The target is a DUF1214 domain-containing protein from Hyphomicrobiales.

Target sequence: MPVSFARLNTYQLRFAPNQLPPVKGFWSLTMYDKDMFFVANPINRYSMSLRTNPVREPDGSLIIYVQNESPGPGKEANWLPAPKERFDLMMRLYWPDENTPSILDGSWIIPAITKVD

Starting nanobody, numbered sequentially along the chain: QVQLQESGGGLVQAGGSLRLSCAASGRTSSLYQMGWFRQAPGKEREFVATVILINGSTVYADFVKGRFTLSRDNAKNMVYLQMNSLKPEDTAVYYCGASREILLGSAPSFWSYWGQGTQVTVSS

Modelled complex:
């Protein structure tokens, strides 16, 4: 699924339990507006990674809430605030684990992105 | 540090096929993603397809609807766009792009490297 993230829409990114980015170091997911600037937000959060301690679902999956409004107090640990305008997400991998079959055999899948109504 | 060169464009009748190629040279080991965009006269550059270079995962724009297939030859540092069932609406300059990051959206401004483009013209 594509493409340009539309303004004012709400999205979820879901990493399946065994589909976190396969890295020896760490990975990050950074929010940018259409002009490649960081986006001011109430919690001063500009990126997500495992180092920001997001909460896992009981099945081990990881859901990131990509939206302008807070997803609620129980979900703010997993909130990556989005602007009201168009935006994009950039994922960086630090020291990818090239020895795991998930990288070399195509079994690692980019996280599913779902528009939420 | 990375140069991209497209080839394979041309004139084709509606319903026909073309295969575009993009050769990457220079410091290609730093690339995580390559892809194709297109730009028709008077329009913004729009996403067509992308591949994650480590594992070959592909993503296509909705308008592709299975008509185009993106593939990669790791040994040759090449990506290909096989375009089938071409429509006059596919007429555009097609650009190869590359990135040192994994880009989850489609905005062209996030891509670091671009080729010069190859013209595809689909006659009705």
């Amino acid at each position: 699924m594509p493409v340009s993230f539309a303004r004012l829409n709400t999205y979820q990114l879901r990493f399946a339990p065994n589909q976190l980015p396969p890295v020896k170091g760490f990975w990050s997911l950074t929010m940018y507006d259409k002009d490649m600037f960081f986006v001011a937000n109430p919690i001063n959060r500009y990126s997500m990674s495992l180092r920001t301690n997001p909460v896992r679902e009981p099945d081990g999956s990881l859901i990131i809430y990509v939206q302008n409004e807070s997803p609620g107090p129980g979900k703010e640990a997993n909130w990556l605030p989005a602007p009201k305008e168009r935006f994009d997400l950039m994922m960086r991998l630090y020291w990818p684990d090239e020895n795991t079959p998930s990288i070399l055999d195509g079994s690692w899948i980019i996280p599913a992105i779902t528009k939420v109504d | 540090q990375v140069q991209l060169q497209e080839s394979g464009g041309g004139l084709v009748q509606a319903g026909g096929s073309l295969r575009l190629s993009c050769a990457a040279s220079g410091r290609t080991s730093s690339l995580y993603q390559m892809g194709w965009f297109r730009q028709a006269p008077g329009k913004e550059r729009e996403f067509v397809a992308t591949v994650i270079l480590i594992n070959g995962s592909t993503v296509y724009a909705d308008f592709v609807k299975g008509r185009f297939t993106l593939s990669r030859d790791n040994a040759k540092n090449m990506v290909y766009l096989q375009m089938n069932s071409l429509k006059p609406e596919d007429t555009a300059v097609y650009y190869c792009g590359a990135s040192r990051e994994i880009l989850l959206g489609s905005a062209p401004s996030f891509w670091s490297y671009w080729g010069q483009g190859t013209q595809v013209t689909v006659s009705s």

Nothing here is measured in a laboratory: every structure and every outcome is a computed prediction.

Could editing the binder's Ile52 to Ala and Ile54 to Leu weaken the interaction, given that these CDR2 residues rest against target Ile110 and Ile103, respectively?

Result: Yes, binding is predicted to weaken. The variant has no reliable placement on the target, though the short alanine may give up a hydrophobic contact. The edits are dropped, and the starting nanobody remains the best design so far.

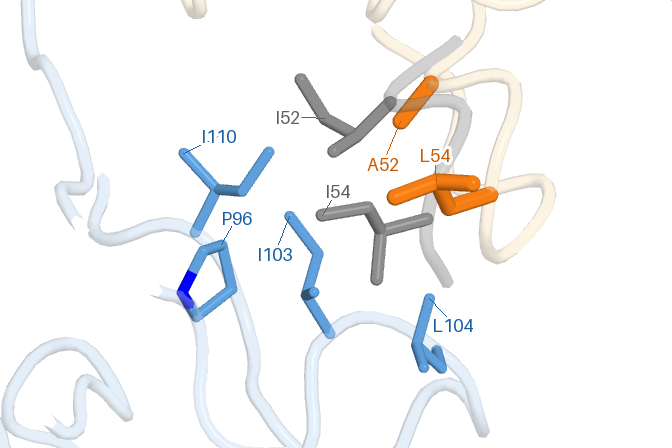
Binder Ile52 to Ala and Ile54 to Leu, with old side chains in gray, new ones in orange, and target Pro96, Ile103, Leu104 and Ile110 in blue. Here and below, any dashes link polar atoms that lie close in one sampled model; the text goes by what most predictions agree on, which may be fewer bonds.

In CDR3, binder Ile102 pairs its backbone with target Met91 and touches target Met91, Leu93 and Trp108, while binder Phe110 sits among target Tyr32, Met36, Asp88 and Met90. Which should bind more strongly, the best design so far or one with Ile102 to Ser and Phe110 to Ser?

Result: The best design so far, by a wide predicted margin. The new contacts are uncertain, but two small polar serines probably cannot cover these largely nonpolar patches.

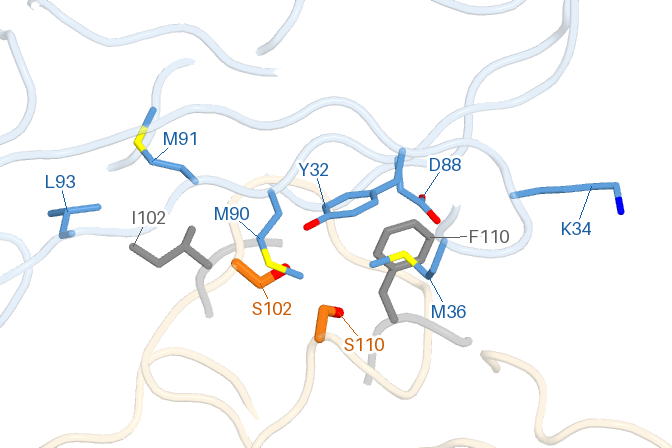
Binder Ile102 to Ser and Phe110 to Ser, near target Tyr32, Met36, Met90, Met91 and Leu93.

Binder Leu104 pairs its backbone with target Leu89 and lies against target Leu89 and Met91; binder Ser106 hydrogen-bonds to the target backbone at Val3 and Ser4. What is the expected outcome of Leu104 to Ser with Ser106 to Leu?

Result: Binding is expected to be greatly impaired, and no dependable complex emerges. A leucine two positions along may be no substitute for one seated on the target's strand.

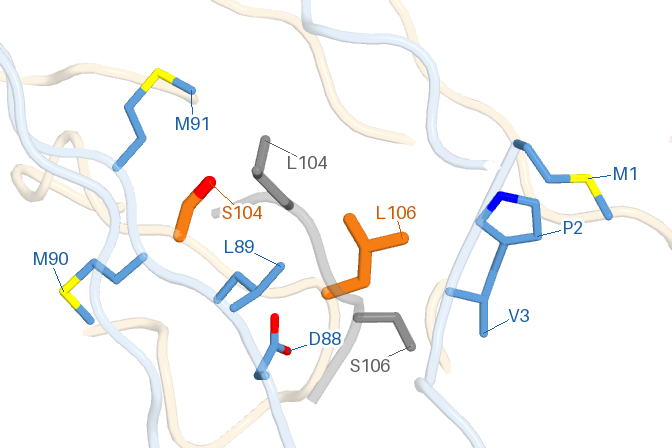
Binder Leu104 to Ser and Ser106 to Leu, overlaid on the earlier pose beside target Val3, Leu89 and Met91.

Which way does affinity move with binder Leu103 to Phe and Phe110 to Leu, when both original residues touch target Met90 and the latter also meets target Tyr32, Met36 and Asp88?

Result: Steeply downward in the prediction, with the docking unresolved. The swap preserves overall hydrophobicity, which suggests that side-chain shape matters around target Met90.

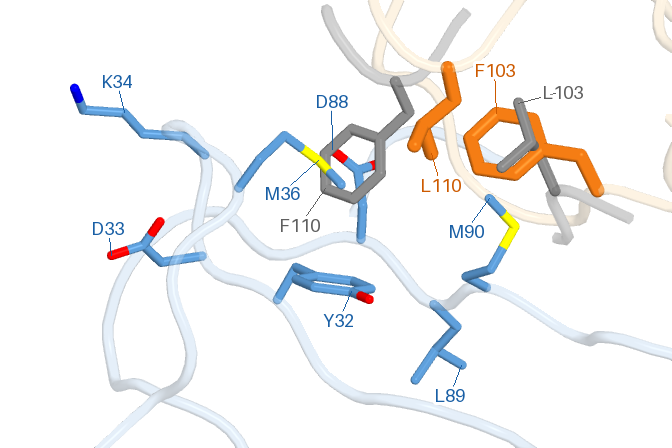
Binder Leu103 to Phe and Phe110 to Leu, near target Tyr32, Met36, Asp88 and Met90.

The binder's own Tyr32, in CDR1, leans on target Leu93 and Pro96, while its Phe110 occupies the patch around target Met36. Could Tyr32 to Val with Phe110 to Val weaken the interaction?

Result: Yes, it is predicted to weaken. No trustworthy contacts are available, but valines plausibly lack the reach of the two aromatic rings.

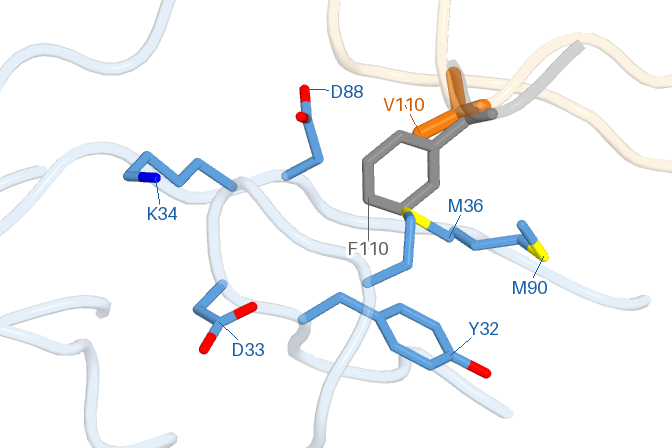
Binder Phe110 to Val, near target Tyr32, Met36, Asp88 and Met90.

Binder Ile102 lies along target Met91, and binder Ser106 bonds to the backbone of target Val3 and Ser4. How does Ile102 to Ser with Ser106 to Tyr rank against the best design so far?

Result: Far below it in predicted binding, without a settled position on the target. Both designs carrying Ser102 fare badly, hinting that the isoleucine's packing matters, though neither isolates that edit.

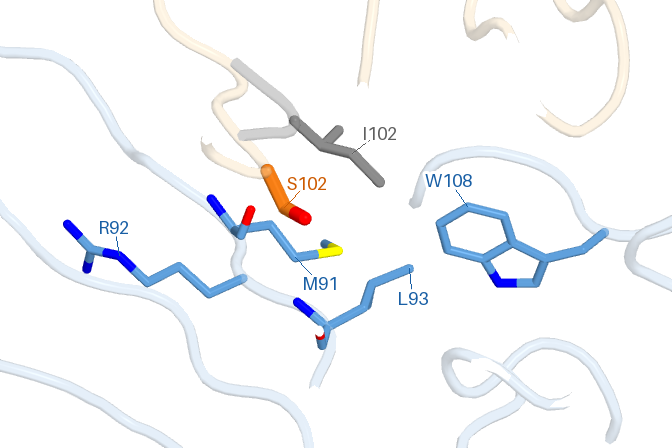
Binder Ile102 to Ser, overlaid on the earlier pose beside target Met91, Arg92, Leu93 and Trp108.

Binder Asn55 touches target Gly106 and hydrogen-bonds to the backbone of target Trp108, while the backbone of binder Ala107 bonds to target Asp88. What is expected from Asn55 to Phe with Ala107 to Met?

Result: Predicted binding improves greatly. Phe55 packs against target Pro22, Leu93 and Trp108, and Met107 keeps the backbone bond while reaching target Lys34, Arg86 and Phe87. Binder Ser57 now bonds to the backbone of target Trp108, although binder Ile102 loses touch with that residue. Burying more nonpolar surface probably helps, through either edit or both. This becomes the best design so far.

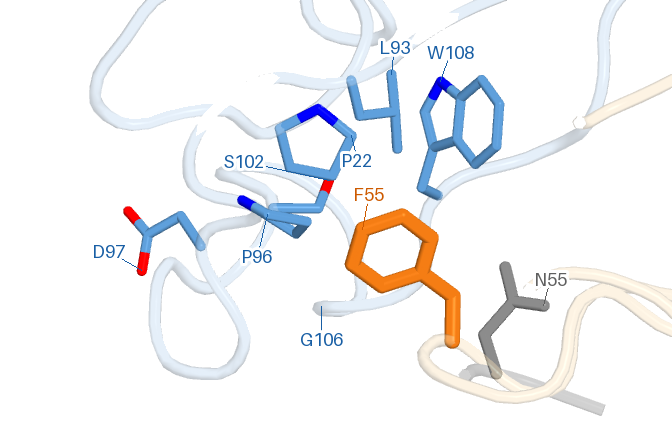
Binder Asn55 to Phe, near target Pro22, Leu93, Gly106 and Trp108.

Binder Leu103 rests on target Met90, and the backbone of binder Gly105 bonds to target Asp88. Which way does affinity move with Leu103 to Ile and Gly105 to Met?

Result: Predicted affinity falls sharply, and the complex is too uncertain to read. Isoleucine branches close to the backbone and might disturb the loop's fit along the target strand, but the methionine could also be responsible.

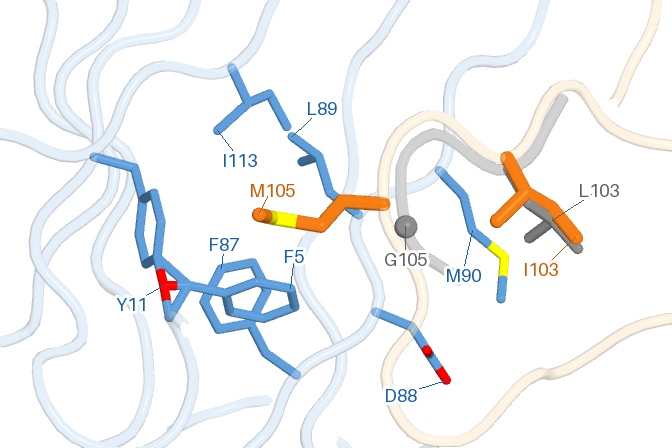
Binder Leu103 to Ile and Gly105 to Met, near target Tyr11, Phe87, Asp88 and Met90.

Binder Ile54 now touches target Pro96, and binder Phe110 still meets target Tyr32, Met36, Asp88 and Met90. Could Ile54 to Thr with Phe110 to Tyr weaken the interaction?

Result: Yes, the predicted loss is large. Thr54 makes no consistent contact. Tyr110 loses target Met90 but hydrogen-bonds to the target backbone at Tyr32, Asp33 and Asp88. Those bonds may not repay the lost packing and the cost of stripping water from a hydroxyl.

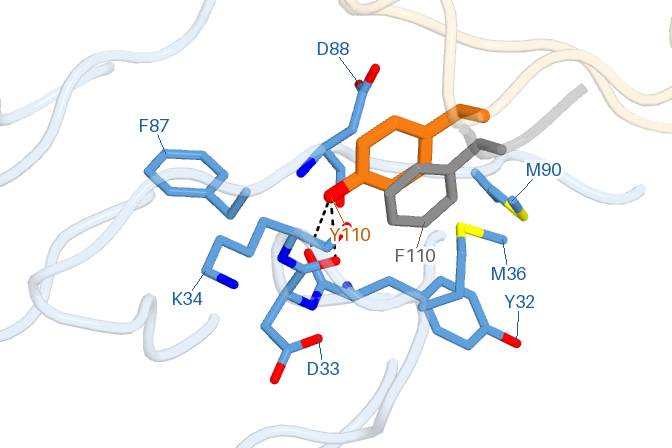
Binder Phe110 to Tyr, near target Tyr32, Asp33, Met36, Asp88 and Met90.

Binder Phe55 sits against target Pro22, Leu93 and Trp108; binder Glu101 touches target Met90 and forms a salt bridge with target Arg92. Which should bind more strongly, the best design so far or one with Phe55 to Asn and Glu101 to Pro?

Result: The best design so far is predicted to be much stronger. The variant cannot be placed reliably. It probably forfeits the ring's packing, while proline removes the charge and may distort the backbone.

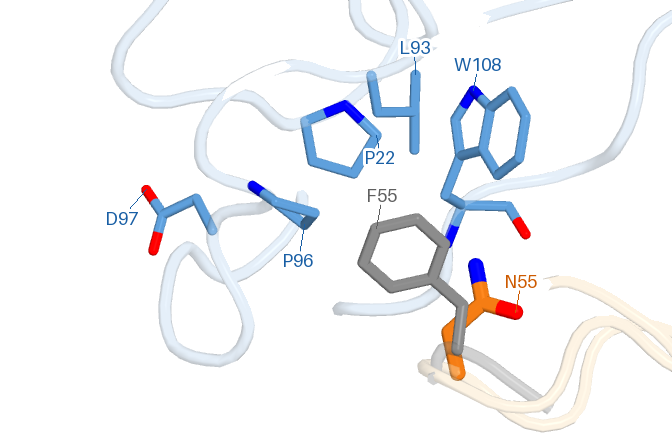
Binder Phe55 to Asn, overlaid on the earlier pose beside target Pro22, Leu93 and Trp108.

What is the expected outcome of binder Ile52 to Phe and Phe55 to Leu, where the isoleucine touches target Ile110 and the existing ring meets target Pro22, Leu93 and Trp108?

Result: Binding is expected to be impaired. Phe52 keeps the contact with target Ile110. Leu55 touches target Ile103, Trp108 and Ile110 but misses target Pro22 and Leu93, and binder Ser57 loses its hydrogen bond. Moving the aromatic bulk seems to seat CDR2 less well.

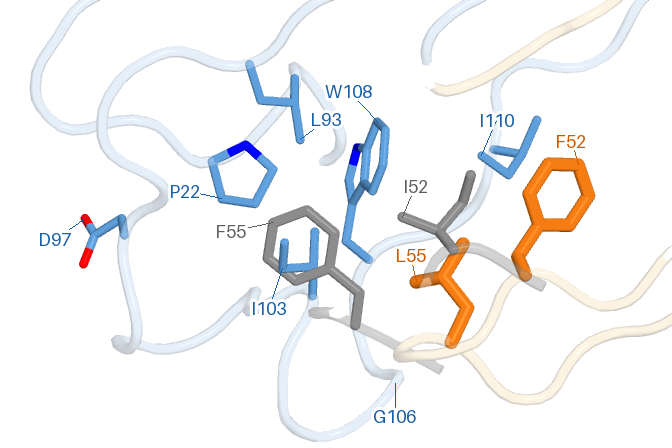
Binder Ile52 to Phe and Phe55 to Leu, near target Pro22, Leu93, Ile103, Trp108 and Ile110.

Binder Glu101 pairs with target Arg92, and binder Met107 lies against target Lys34, Arg86 and Phe87. Which way does affinity move with Glu101 to Pro and Met107 to Phe?

Result: Computed affinity drops a long way, leaving no credible arrangement to inspect. Losing the salt bridge is again a plausible cause, though the second edit may contribute.

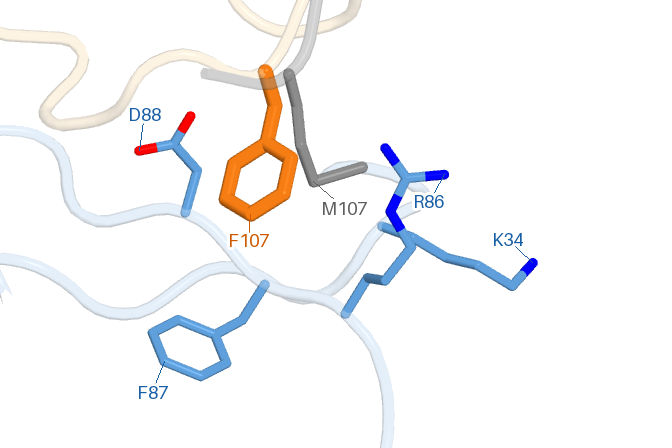
Binder Met107 to Phe, overlaid on the earlier pose beside target Lys34, Arg86, Phe87 and Asp88.

Binder Val59 rests on target Ile110, while binder Gly105 offers only a backbone bond to target Asp88. Could Val59 to Leu with Gly105 to Arg weaken the interaction?

Result: Unlikely; it is predicted to become much stronger. Arg105 keeps the bond and packs against target Tyr11, Phe87, Asp88 and Ile113, whereas Leu59 only grazes target Ile110. Binder Leu103 and Leu104 also gain contacts with target Asp88. The arginine may help by covering surface that glycine leaves bare, but its share is not isolated. With both edits, this becomes the best design so far.

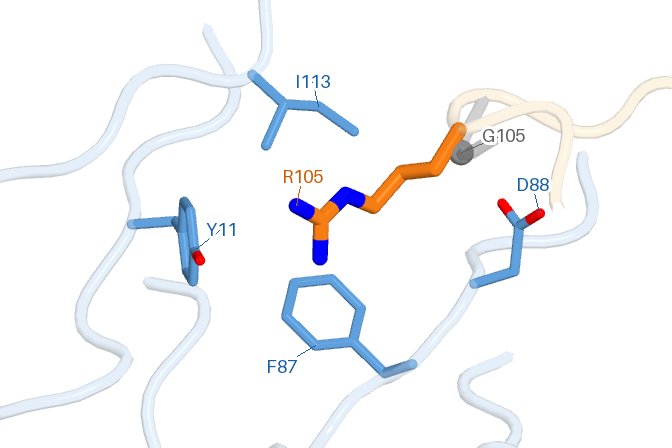
Binder Gly105 to Arg, near target Tyr11, Phe87, Asp88 and Ile113.

Binder Ile52 now touches target Trp108 and Ile110, and binder Phe110 meets target Tyr32, Met36 and Asp88. How does Ile52 to Phe with Phe110 to Gln rank against the best design so far?

Result: Its predicted binding is far weaker, and its placement is doubtful. Polar, flexible glutamine is probably a poor match for the ring's site, and Phe52 may crowd CDR2.

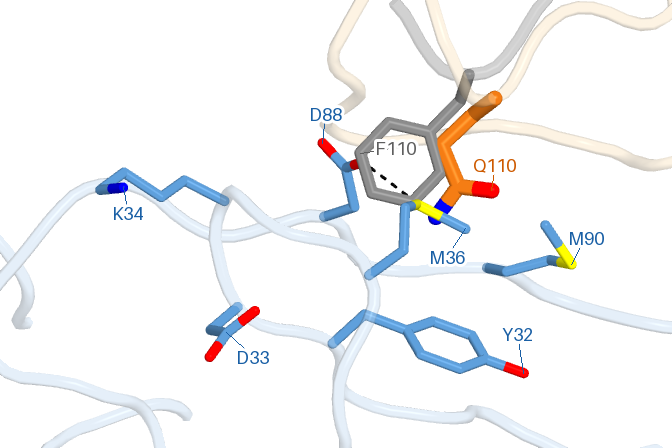
Binder Phe110 to Gln, near target Tyr32, Met36, Asp88 and Met90.

Binder Tyr32 now only brushes target Leu93 and Pro96, while binder Glu101 touches target Met90 and pairs with target Arg92. What is expected from Tyr32 to Ala with Glu101 to Met?

Result: Severely impaired binding is predicted, with no clear docking. Methionine has a similar length to glutamate but no charge, which points tentatively to the salt bridge. The tyrosine might also support the binder's loops.

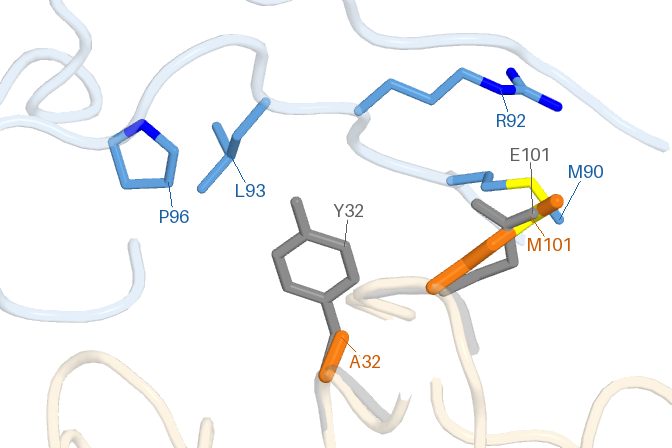
Binder Tyr32 to Ala and Glu101 to Met, near target Met90, Arg92, Leu93 and Pro96.

Binder Arg105 covers target Tyr11 and Ile113, binder Met107 reaches target Lys34 and Arg86, and both touch target Phe87 and Asp88. Which way does affinity move with Arg105 to Gly and Met107 to Phe?

Result: Downward, according to the prediction. Gly105 retains only its backbone bond to target Asp88. Phe107 packs against target Arg86, Phe87 and Asp88 but loses its own backbone bond and the contact with target Lys34. Thinner coverage of this region probably explains the decline.

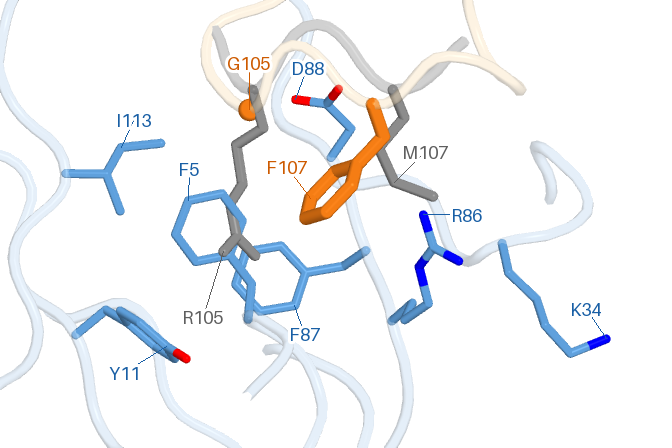
Binder Arg105 to Gly and Met107 to Phe, near target Tyr11, Lys34, Arg86, Phe87, Asp88 and Ile113.

The best design overall carries Asn55 to Phe, Val59 to Leu, Gly105 to Arg and Ala107 to Met. Its interface is modelled with confidence, and its predicted binding is far better than the starting nanobody's.

Final sequence: QVQLQESGGGLVQAGGSLRLSCAASGRTSSLYQMGWFRQAPGKEREFVATVILIFGSTLYADFVKGRFTLSRDNAKNMVYLQMNSLKPEDTAVYYCGASREILLRSMPSFWSYWGQGTQVTVSS

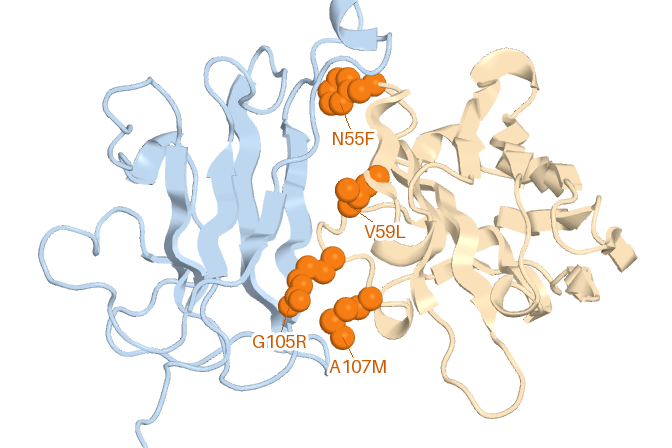
The whole final complex, with the target in pale blue, the binder in pale orange and the side chains that differ from the start as orange spheres.

The predictions favor a binder whose CDR3 runs along the target strand from Phe87 to Leu93, pairing backbones with target Leu89 and Met91 and offering backbone hydrogen bonds to target Asp88. On the binder, they favor acidic Glu101 opposite the target's Arg92, aliphatic Ile102, Leu103 and Leu104, and a plain phenyl ring at 110. They also favor long side chains, arginine at 105 and methionine at 107, around target Phe87. In CDR2, they favor aromatic Phe55 against target Pro22, Leu93 and Trp108, supported by binder Ile52 and Ile54.

The predictions disfavor designs that shrink these hydrophobic side chains or make them polar, remove the charge at binder position 101, or move aromatic rings to neighbouring sites. Every design replacing binder Phe110 fares worse, even one that adds hydrogen bonds. Because the edits come in pairs, each preference at a single position remains an inference.